Designing a nanobody against Lotus japonicus Glb1-2

The target is Glb1-2, a plant hemoglobin and anaerobic nitrite reductase from Lotus japonicus. Its mostly helical binding site mixes hydrophobic side chains with several lysines. Every structure and binding outcome here is a computational prediction, not a measurement.

Target sequence: MAENTTTIAFTEEQEALVVKSWNAMKKDSAELSFKFFSKILEIAPPAKQLFSFLRDSEVPLDQNPKLKPHAMSVFLMTCESAAQLRKEGKVTVRESNLKKLGATHFKKGVIPEHFEVTKQALLDTIKEAVPELWSLELKDAWAIAHDQLASAIIAEMKPES

Starting nanobody: QVQLVESGGGLVQSGDSLRLSCTASGRISDFDAVGWYRQAPGKRRELVADIYSDDRTVYADSVKGRFTISRDNTKDTVYLQMNSLKPEDTAVYYCNAWDAFLAEDYWGKGTQVTVSS

Predicted structure:
Amino acid sequence: MAENTTTIAFTEEQEALVVKSWNAMKKDSAELSFKFFSKILEIAPPAKQLFSFLRDSEVPLDQNPKLKPHAMSVFLMTCESAAQLRKEGKVTVRESNLKKLGATHFKKGVIPEHFEVTKQALLDTIKEAVPELWSLELKDAWAIAHDQLASAIIAEMKPES
Amino acid sequence: QVQLVESGGGLVQSGDSLRLSCTASGRISDFDAVGWYRQAPGKRRELVADIYSDDRTVYADSVKGRFTISRDNTKDTVYLQMNSLKPEDTAVYYCNAWDAFLAEDYWGKGTQVTVSS
């Protein structure tokens, strides 16, 4: 049982796959970040209630001026964290940002199970963006990287005080 | 956490001008957007104007051509110039800062603007 955690570790081969696919996707980050966020809402429509700019607005998603900057920030953090994970030996998001992210998610009532939605949305986005690179190995690499970021955020999901 | 303090509200006559100021305790350049919302009695808070980090501006249709948002990053201050005021502009005006990374709004306490006919 303990030896199976080593297969979850982020290998040099997994890093190479993530870096290659991220480099191929970078130029399309604005489009991909919007698709990523849209997929979260498709998979879990109640997630709309977590965002004041969606909850209180009838504006179409693609015309909402706060959605795109937020989606871009989340997508870039996720993808850059994944691309740098092995190089730094840990999630590279700054500790102060992780604490703010954790506290914000806790305040909004996010629970750990919600990160399965973001994982599926991420994987679907990557599959559509770089189908020529898509493989079970690429899927597993991104899933592991996502889960390490999610775990770092989850560890900080507590009240500020 | 950033604190936002509005000033410049008051009682004016229809057709008058008024300038609101909002001073931040931190750097307003750290936010993706800063702006103004308003809430009239019995109504929902509504956007009046936003200015984004790239200087793009967004205005509510009801204020276009009459109101102008601006900012001074060296003073960490956001301004709303309100011209040709109408009784319908009567509301509490709130300063807002938007952090896109956290998807969080930060709000001031508000300043009352009352426009009499």
């Amino acid at each position: 049982m303990a030896e199976n955690t080593t297969t979850i570790a982020f290998t040099e081969e997994q890093e190479a796959l993530v870096v290659k696919s991220w480099n191929a996707m970078k130029k399309d980050s604005a489009e991909l970040s919007f698709k990523f966020f849209s997929k979260i809402l498709e998979i879990a429509p109640p997630a709309k209630q977590l965002f004041s700019f969606l909850r209180d607005s009838e504006v179409p998603l693609d015309q909402n001026p706060k959605l795109k900057p937020h989606a871009m920030s989340v997508f870039l953090m996720t993808c850059e964290s994944a691309a740098q994970l092995r190089k730094e030996g840990k999630v590279t998001v700054r500790e102060s940002n992780l604490k703010k992210l954790g506290a914000t998610h806790f305040k909004k009532g996010v629970i750990p199970e919600h990160f399965e939605v973001t994982k599926q949305a991420l994987l679907d986005t990557i599959k559509e963006a770089v189908p020529e690179l898509w493989s079970l190995e690429l899927k597993d690499a991104w899933a592991i990287a996502h889960d390490q970021l999610a775990s770092a955020i989850i560890a900080e999901m507590k009240p500020e005080s | 956490q950033v604190q936002l303090v509005e000033s410049g509200g008051g009682l004016v006559q229809s057709g008058d001008s008024l300038r609101l100021s909002c001073t931040a305790s931190g750097r307003i350049s750290d936010f993706d957007a800063v702006g103004w919302y308003r809430q009239a009695p019995g109504k929902r808070r509504e956007l009046v104007a936003d200015i984004y980090s790239d200087d793009r501006t967004v205005y509510a249709d009801s204020v276009k051509g009459r109101f102008t948002i601006s900012r001074d990053n060296t003073k960490d201050t956001v301004y709303l110039q309100m011209n040709s005021l109408k009784p319908e502009d009567t509301a509490v005006y709130y300063c807002n800062a938007w952090d896109a990374f956290l998807a969080e709004d930060y709000w001031g306490k508000g300043t009352q603007v009352t426009v009499s006919s």

Residues are numbered sequentially along each chain, without an antibody numbering scheme. The nanobody initially makes most of its contacts through CDR3, its third binding loop. Each trial makes substitutions in the parent sequence, the best nanobody so far.

Computed against the starting sequence, Ala33Leu + Trp98Phe + Ala100Gly is positive for binding. In CDR1, Leu33 reaches target Pro65 and Lys66, where alanine has no lasting contact. In CDR3, Phe98 keeps target Phe53 and Lys66 and adds His70, while Gly100 gives up target Pro69 but retains a backbone hydrogen bond to His70. Better packing may explain the gain, and all three carry forward.

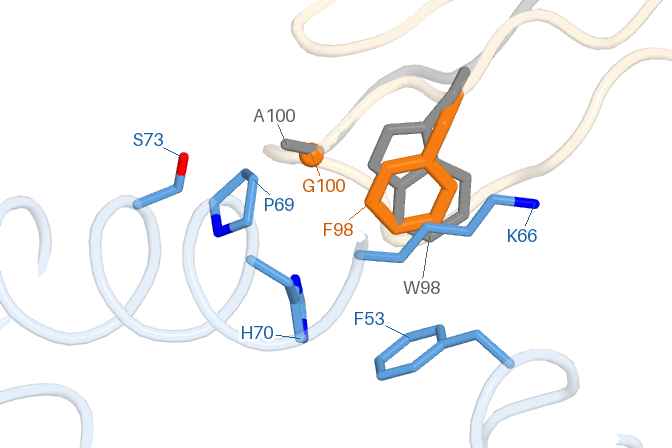
Trp98Phe + Ala100Gly, with old side chains gray, new ones orange and target residues, including Phe53, Lys66 and His70, blue. Throughout, dashed lines are the polar contacts of just the one model drawn; the text follows the consensus of the predictions, so the two can differ.

Modeling suggests that with Val58Ile + Asn96Asp + Phe101Leu, the binder gains affinity. Asp96 in CDR3 turns a hydrogen bond with target Lys66 into a salt bridge, and Ile58 in CDR2 grazes target Pro65. The binder's Leu101 keeps target Ser73, Met77 and Leu101 but loses Asn97. Charge pairing plausibly helps, though its effect is not isolated. All three join the parent sequence.

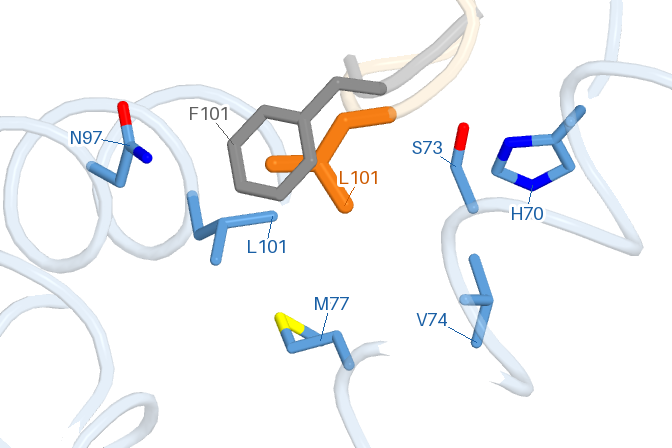
Phe101Leu beside target Ser73, Met77, Asn97 and Leu101.

Next comes Ile58Val + Leu102Phe + Ala103Arg. Predicted affinity: much worse. Where Ala103 rests against target His70, arginine makes more contacts but brings its positive charge near target Lys108, suggesting repulsion. Phe102 also loses leucine's backbone hydrogen bond to that lysine.

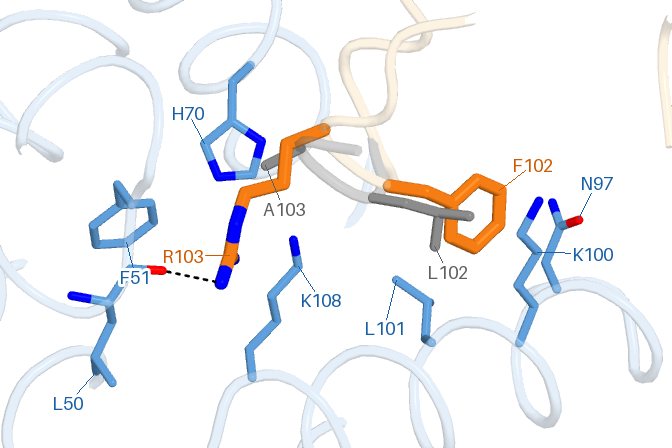
Leu102Phe + Ala103Arg near target His70, Lys100 and Lys108.

Asp32Leu + Leu101Thr + Leu102Gly, placed in the parent sequence, shifts predicted binding very unfavorably. No reliable arrangement of the complex emerges. The two original leucines cover target Met77, Lys100 and Leu101, so lost hydrophobic packing is one possible cause.

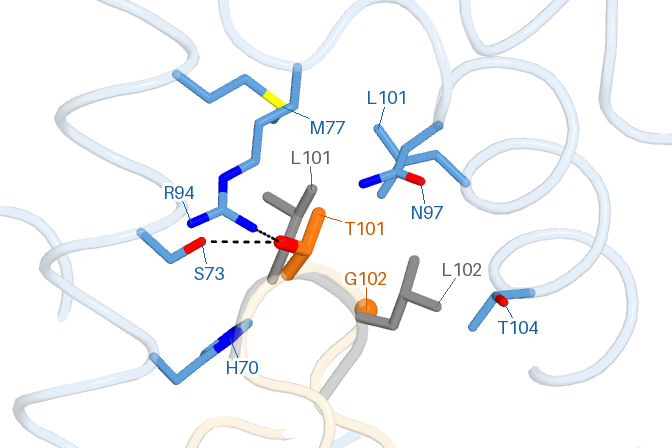
Leu101Thr + Leu102Gly with target Ser73, Met77 and Leu101.

Computed against the parent sequence, Leu33Ala + Phe98Glu + Gly100Pro is strongly negative for binding. The binder's placement becomes uncertain. Glutamate would put a charge beside target Phe53, and proline could disturb the backbone that bonds to target His70.

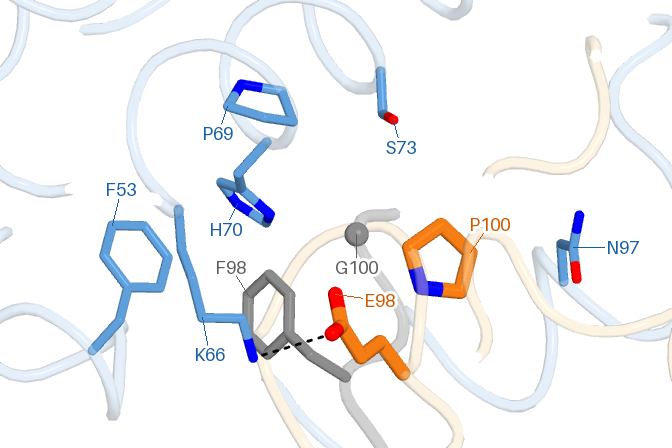
Phe98Glu + Gly100Pro with target Phe53, Lys66 and His70.

Modeling suggests that with Asp96Leu + Phe98Tyr + Glu104Phe, the binder loses affinity. Removing the two acids costs salt bridges to target Lys66 and Lys107. Tyr98 hydrogen bonds to the backbone of target Lys66 but leaves Phe53 and His70, and the new bond apparently cannot offset these losses.

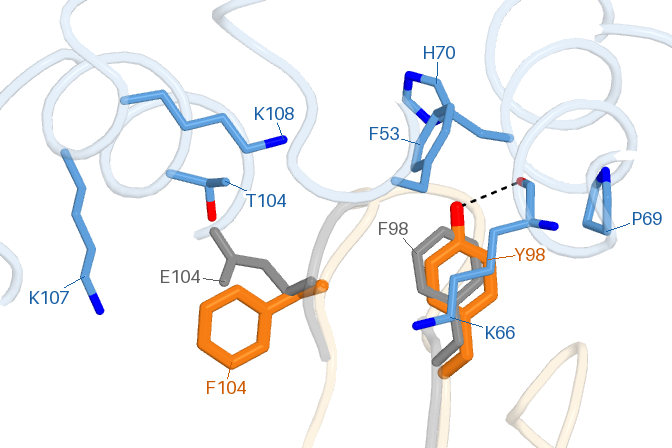
Phe98Tyr + Glu104Phe near target Phe53, Lys66 and Lys107.

The next trial is Tyr52Leu + Asp96Tyr + Leu101Gln. Predicted affinity: sharply reduced. Without a dependable structure, only the old contacts offer clues. The substitutions remove Tyr52's hydrogen bond to the backbone of target Pro65, take an acid away from target Lys66, and make the side chain facing target Met77 polar.

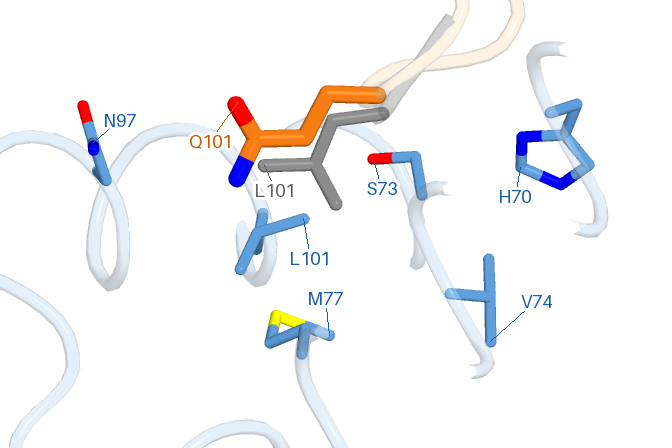
Leu101Gln with target Ser73, Met77 and Leu101.

Leu33Phe + Ile58Tyr + Phe98Leu, placed in the parent sequence, shifts modeled binding unfavorably. Phe33 keeps leucine's partners, Tyr58 finds no stable contact, and Leu98 trades target His70 for Pro69. Binder Asp32 also loses its contact with that proline. The missing ring at position 98 may matter, but the contacts give no clear answer.

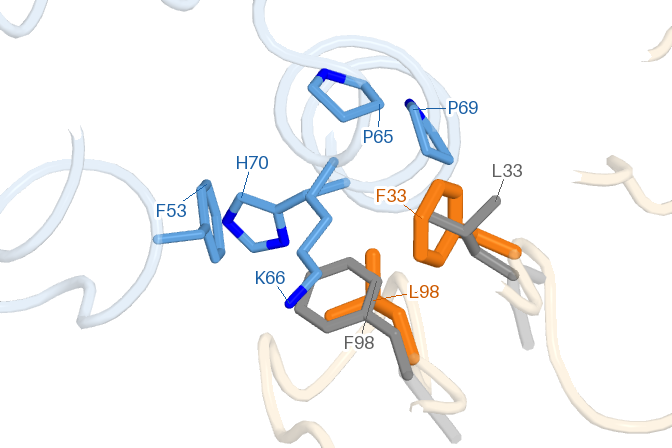
Leu33Phe + Phe98Leu beside target Phe53, Pro65, Lys66 and His70.

Computed against the parent sequence, Asp32Asn + Gly100Gln + Ala103Val is strongly negative for binding. The model cannot place the binder with confidence. Gly100 and Ala103 both meet target His70, so larger side chains may crowd the loop there.

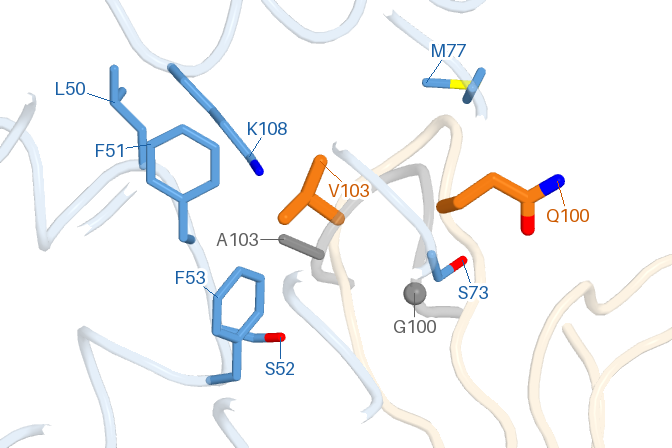
Gly100Gln + Ala103Val with target Phe51, Phe53 and Ser73.

Modeling suggests that with Arg56Glu alone, the binder loses much of its affinity. This CDR2 arginine has no persistent target contact, whereas glutamate forms a salt bridge with target Lys107 in a different binding orientation. The charge reversal may disfavor the original arrangement, though direct contacts do not explain why.

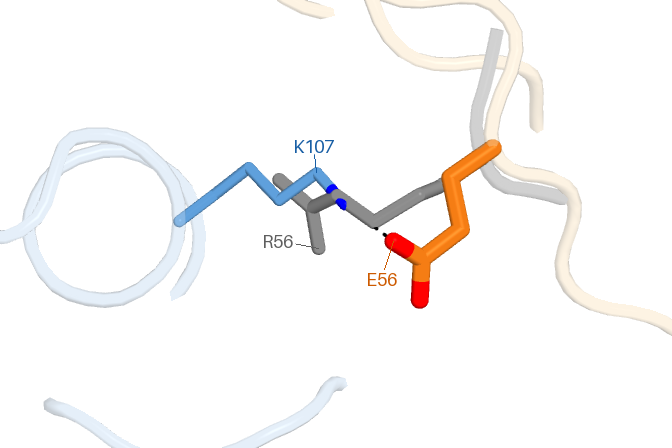
Arg56Glu near target Lys107, with the old binder laid onto the new pose.

Next is Ile58Tyr + Leu101Tyr + Leu102Arg. Predicted affinity: far lower. Tyr58 again makes no lasting contact, and Tyr101 keeps leucine's partners. Arg102 retains the backbone bond to target Lys108 but stops packing against Lys100 and Leu101. A positive side chain probably suits this lysine-rich surface poorly.

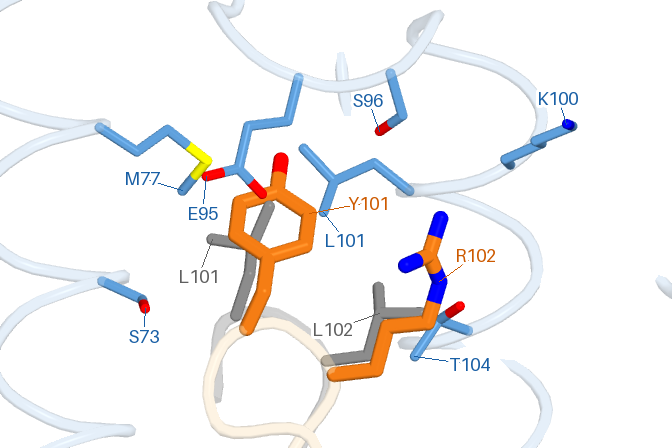
Leu101Tyr + Leu102Arg beside target Met77, Lys100 and Leu101.

Leu101Phe + Leu102Pro + Glu104Asp, placed in the parent sequence, shifts predicted binding sharply for the worse. Phe101 adds target Val74, and Asp104 moves the salt bridge from target Lys107 to Lys108. Pro102 touches target Thr104 but abandons Lys100, Leu101 and the backbone bond to Lys108, a plausible source of the damage.

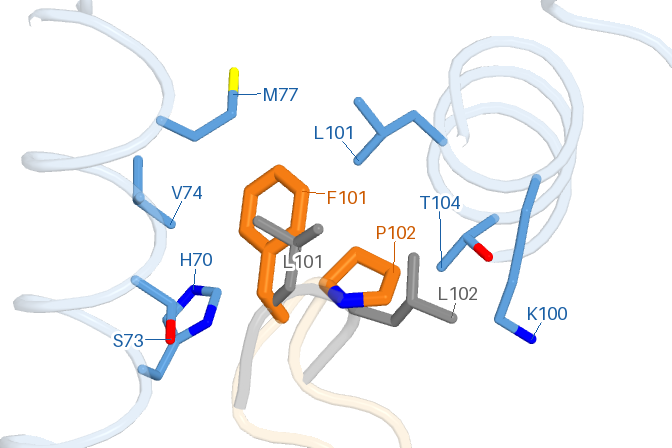
Leu101Phe + Leu102Pro near target Val74, Met77, Lys100 and Thr104.

Computed against the parent sequence, Asp50Ile is positive for binding. The CDR2 aspartate only brushes target Pro65, while isoleucine packs against it, and binder Leu33 gives up that contact. A nonpolar side chain likely suits the proline ring better than a charge does. This substitution earns the credit alone and carries forward.

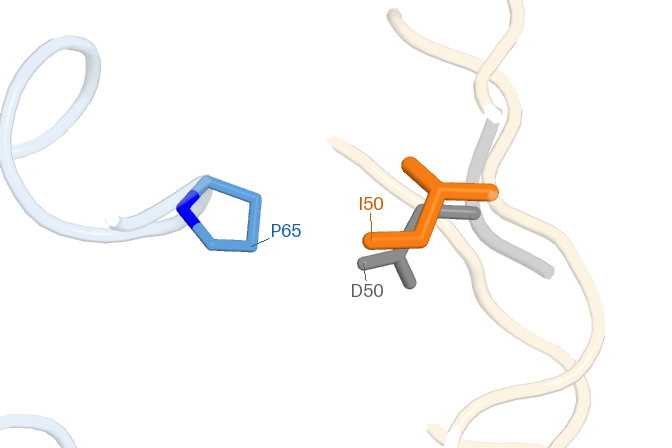
Asp50Ile beside target Pro65.

Modeling suggests that with Gly100Ala + Leu102Met + Glu104Asp, the binder roughly retains its affinity. Ala100 adds target Pro69, and Met102 keeps target Lys100 and Leu101 while adding Asn97. This packing may offset losses that include position 104's salt bridge and position 102's backbone bond. The parent sequence stays unchanged.

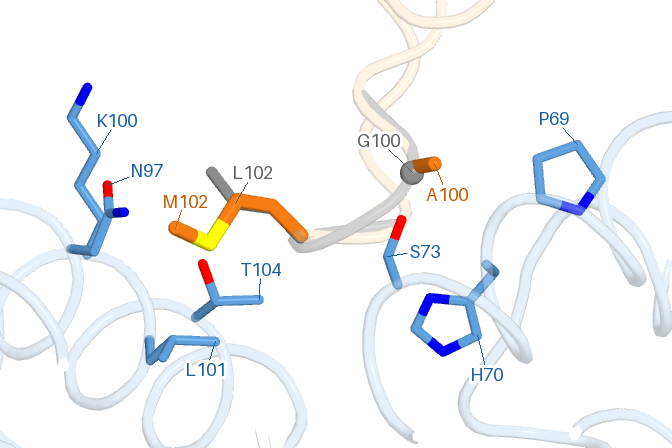
Gly100Ala + Leu102Met near target Pro69, Asn97, Lys100 and Leu101.

Then comes Phe98Met + Leu101Phe + Ala103Leu. Predicted affinity: greatly weakened. The complex is too uncertain to show new contacts. Phe98 and Ala103 both lie against target His70, so removing a ring at one and adding bulk at the other may spoil the fit.

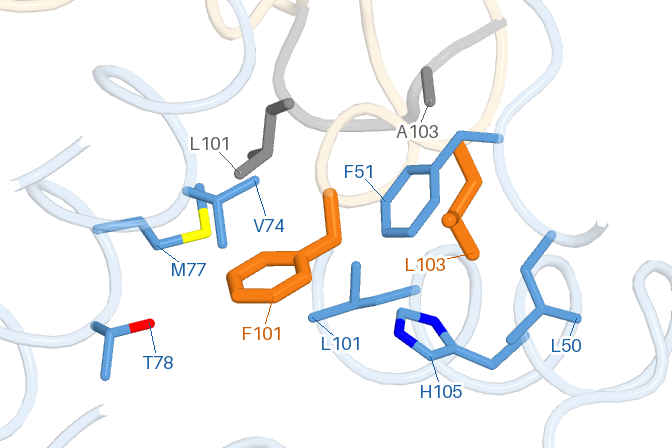
Leu101Phe + Ala103Leu with target Phe51, Val74 and Met77.

Phe98Trp + Ala103Leu + Asp105Trp, placed in the parent sequence, shifts computed binding very unfavorably. Again, no trustworthy geometry results. All three add bulk, and replacing Asp105 removes a salt bridge to target Lys66, so crowding and lost charge pairing are both candidates.

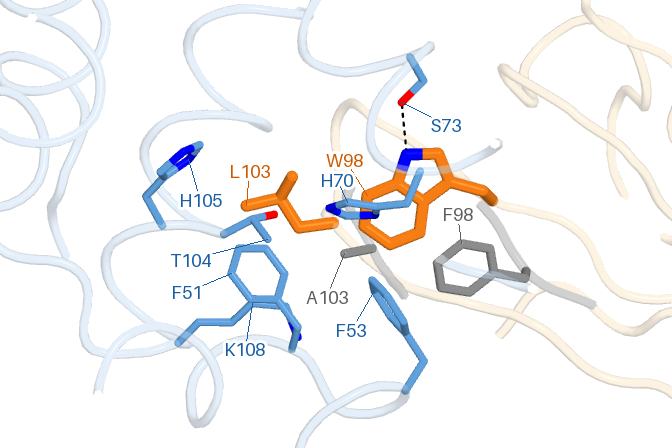
Phe98Trp + Ala103Leu with target Phe51, Phe53 and His70.

The best design combines Ala33Leu + Asp50Ile + Val58Ile + Asn96Asp + Trp98Phe + Ala100Gly + Phe101Leu. It is predicted to bind far better than the start, with a confidently modeled interface.

Final sequence: QVQLVESGGGLVQSGDSLRLSCTASGRISDFDLVGWYRQAPGKRRELVAIIYSDDRTIYADSVKGRFTISRDNTKDTVYLQMNSLKPEDTAVYYCDAFDGLLAEDYWGKGTQVTVSS

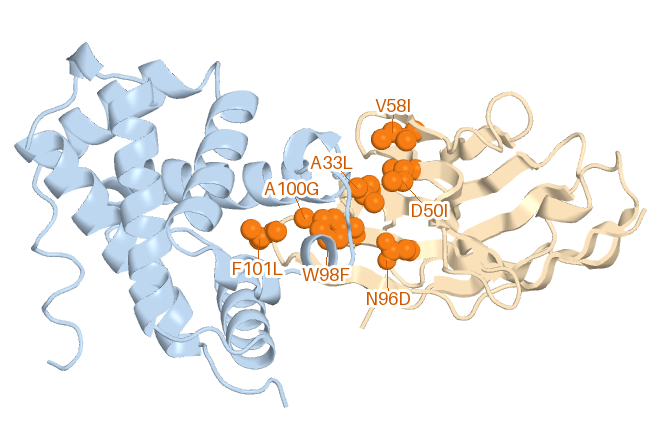
The final complex, with the target pale blue, the binder pale orange and side chains that differ from the start as orange spheres.

The predictions favor a binder that surrounds target Pro65 and Lys66 with nonpolar packing from Leu33, Ile50 and Tyr52, and meets the lysine's charge with Asp96 and Asp105. Around target His70, they favor phenylalanine at binder position 98, glycine or alanine at 100, and alanine at 103. Binder leucines at 101 and 102 cover the patch around target Met77 and Leu101, while Glu104 pairs with target Lys107. Methionine at 102 and aspartate at 104 are tolerated in one combination.

The predictions argue against bulk at binder position 103, polar residues at 101, arginine, glycine or proline at 102, removal of the acids facing target Lys66, and glutamate at 56. Only Asp50Ile and Arg56Glu are tested alone, so the other preferences are inferences from substitutions made together.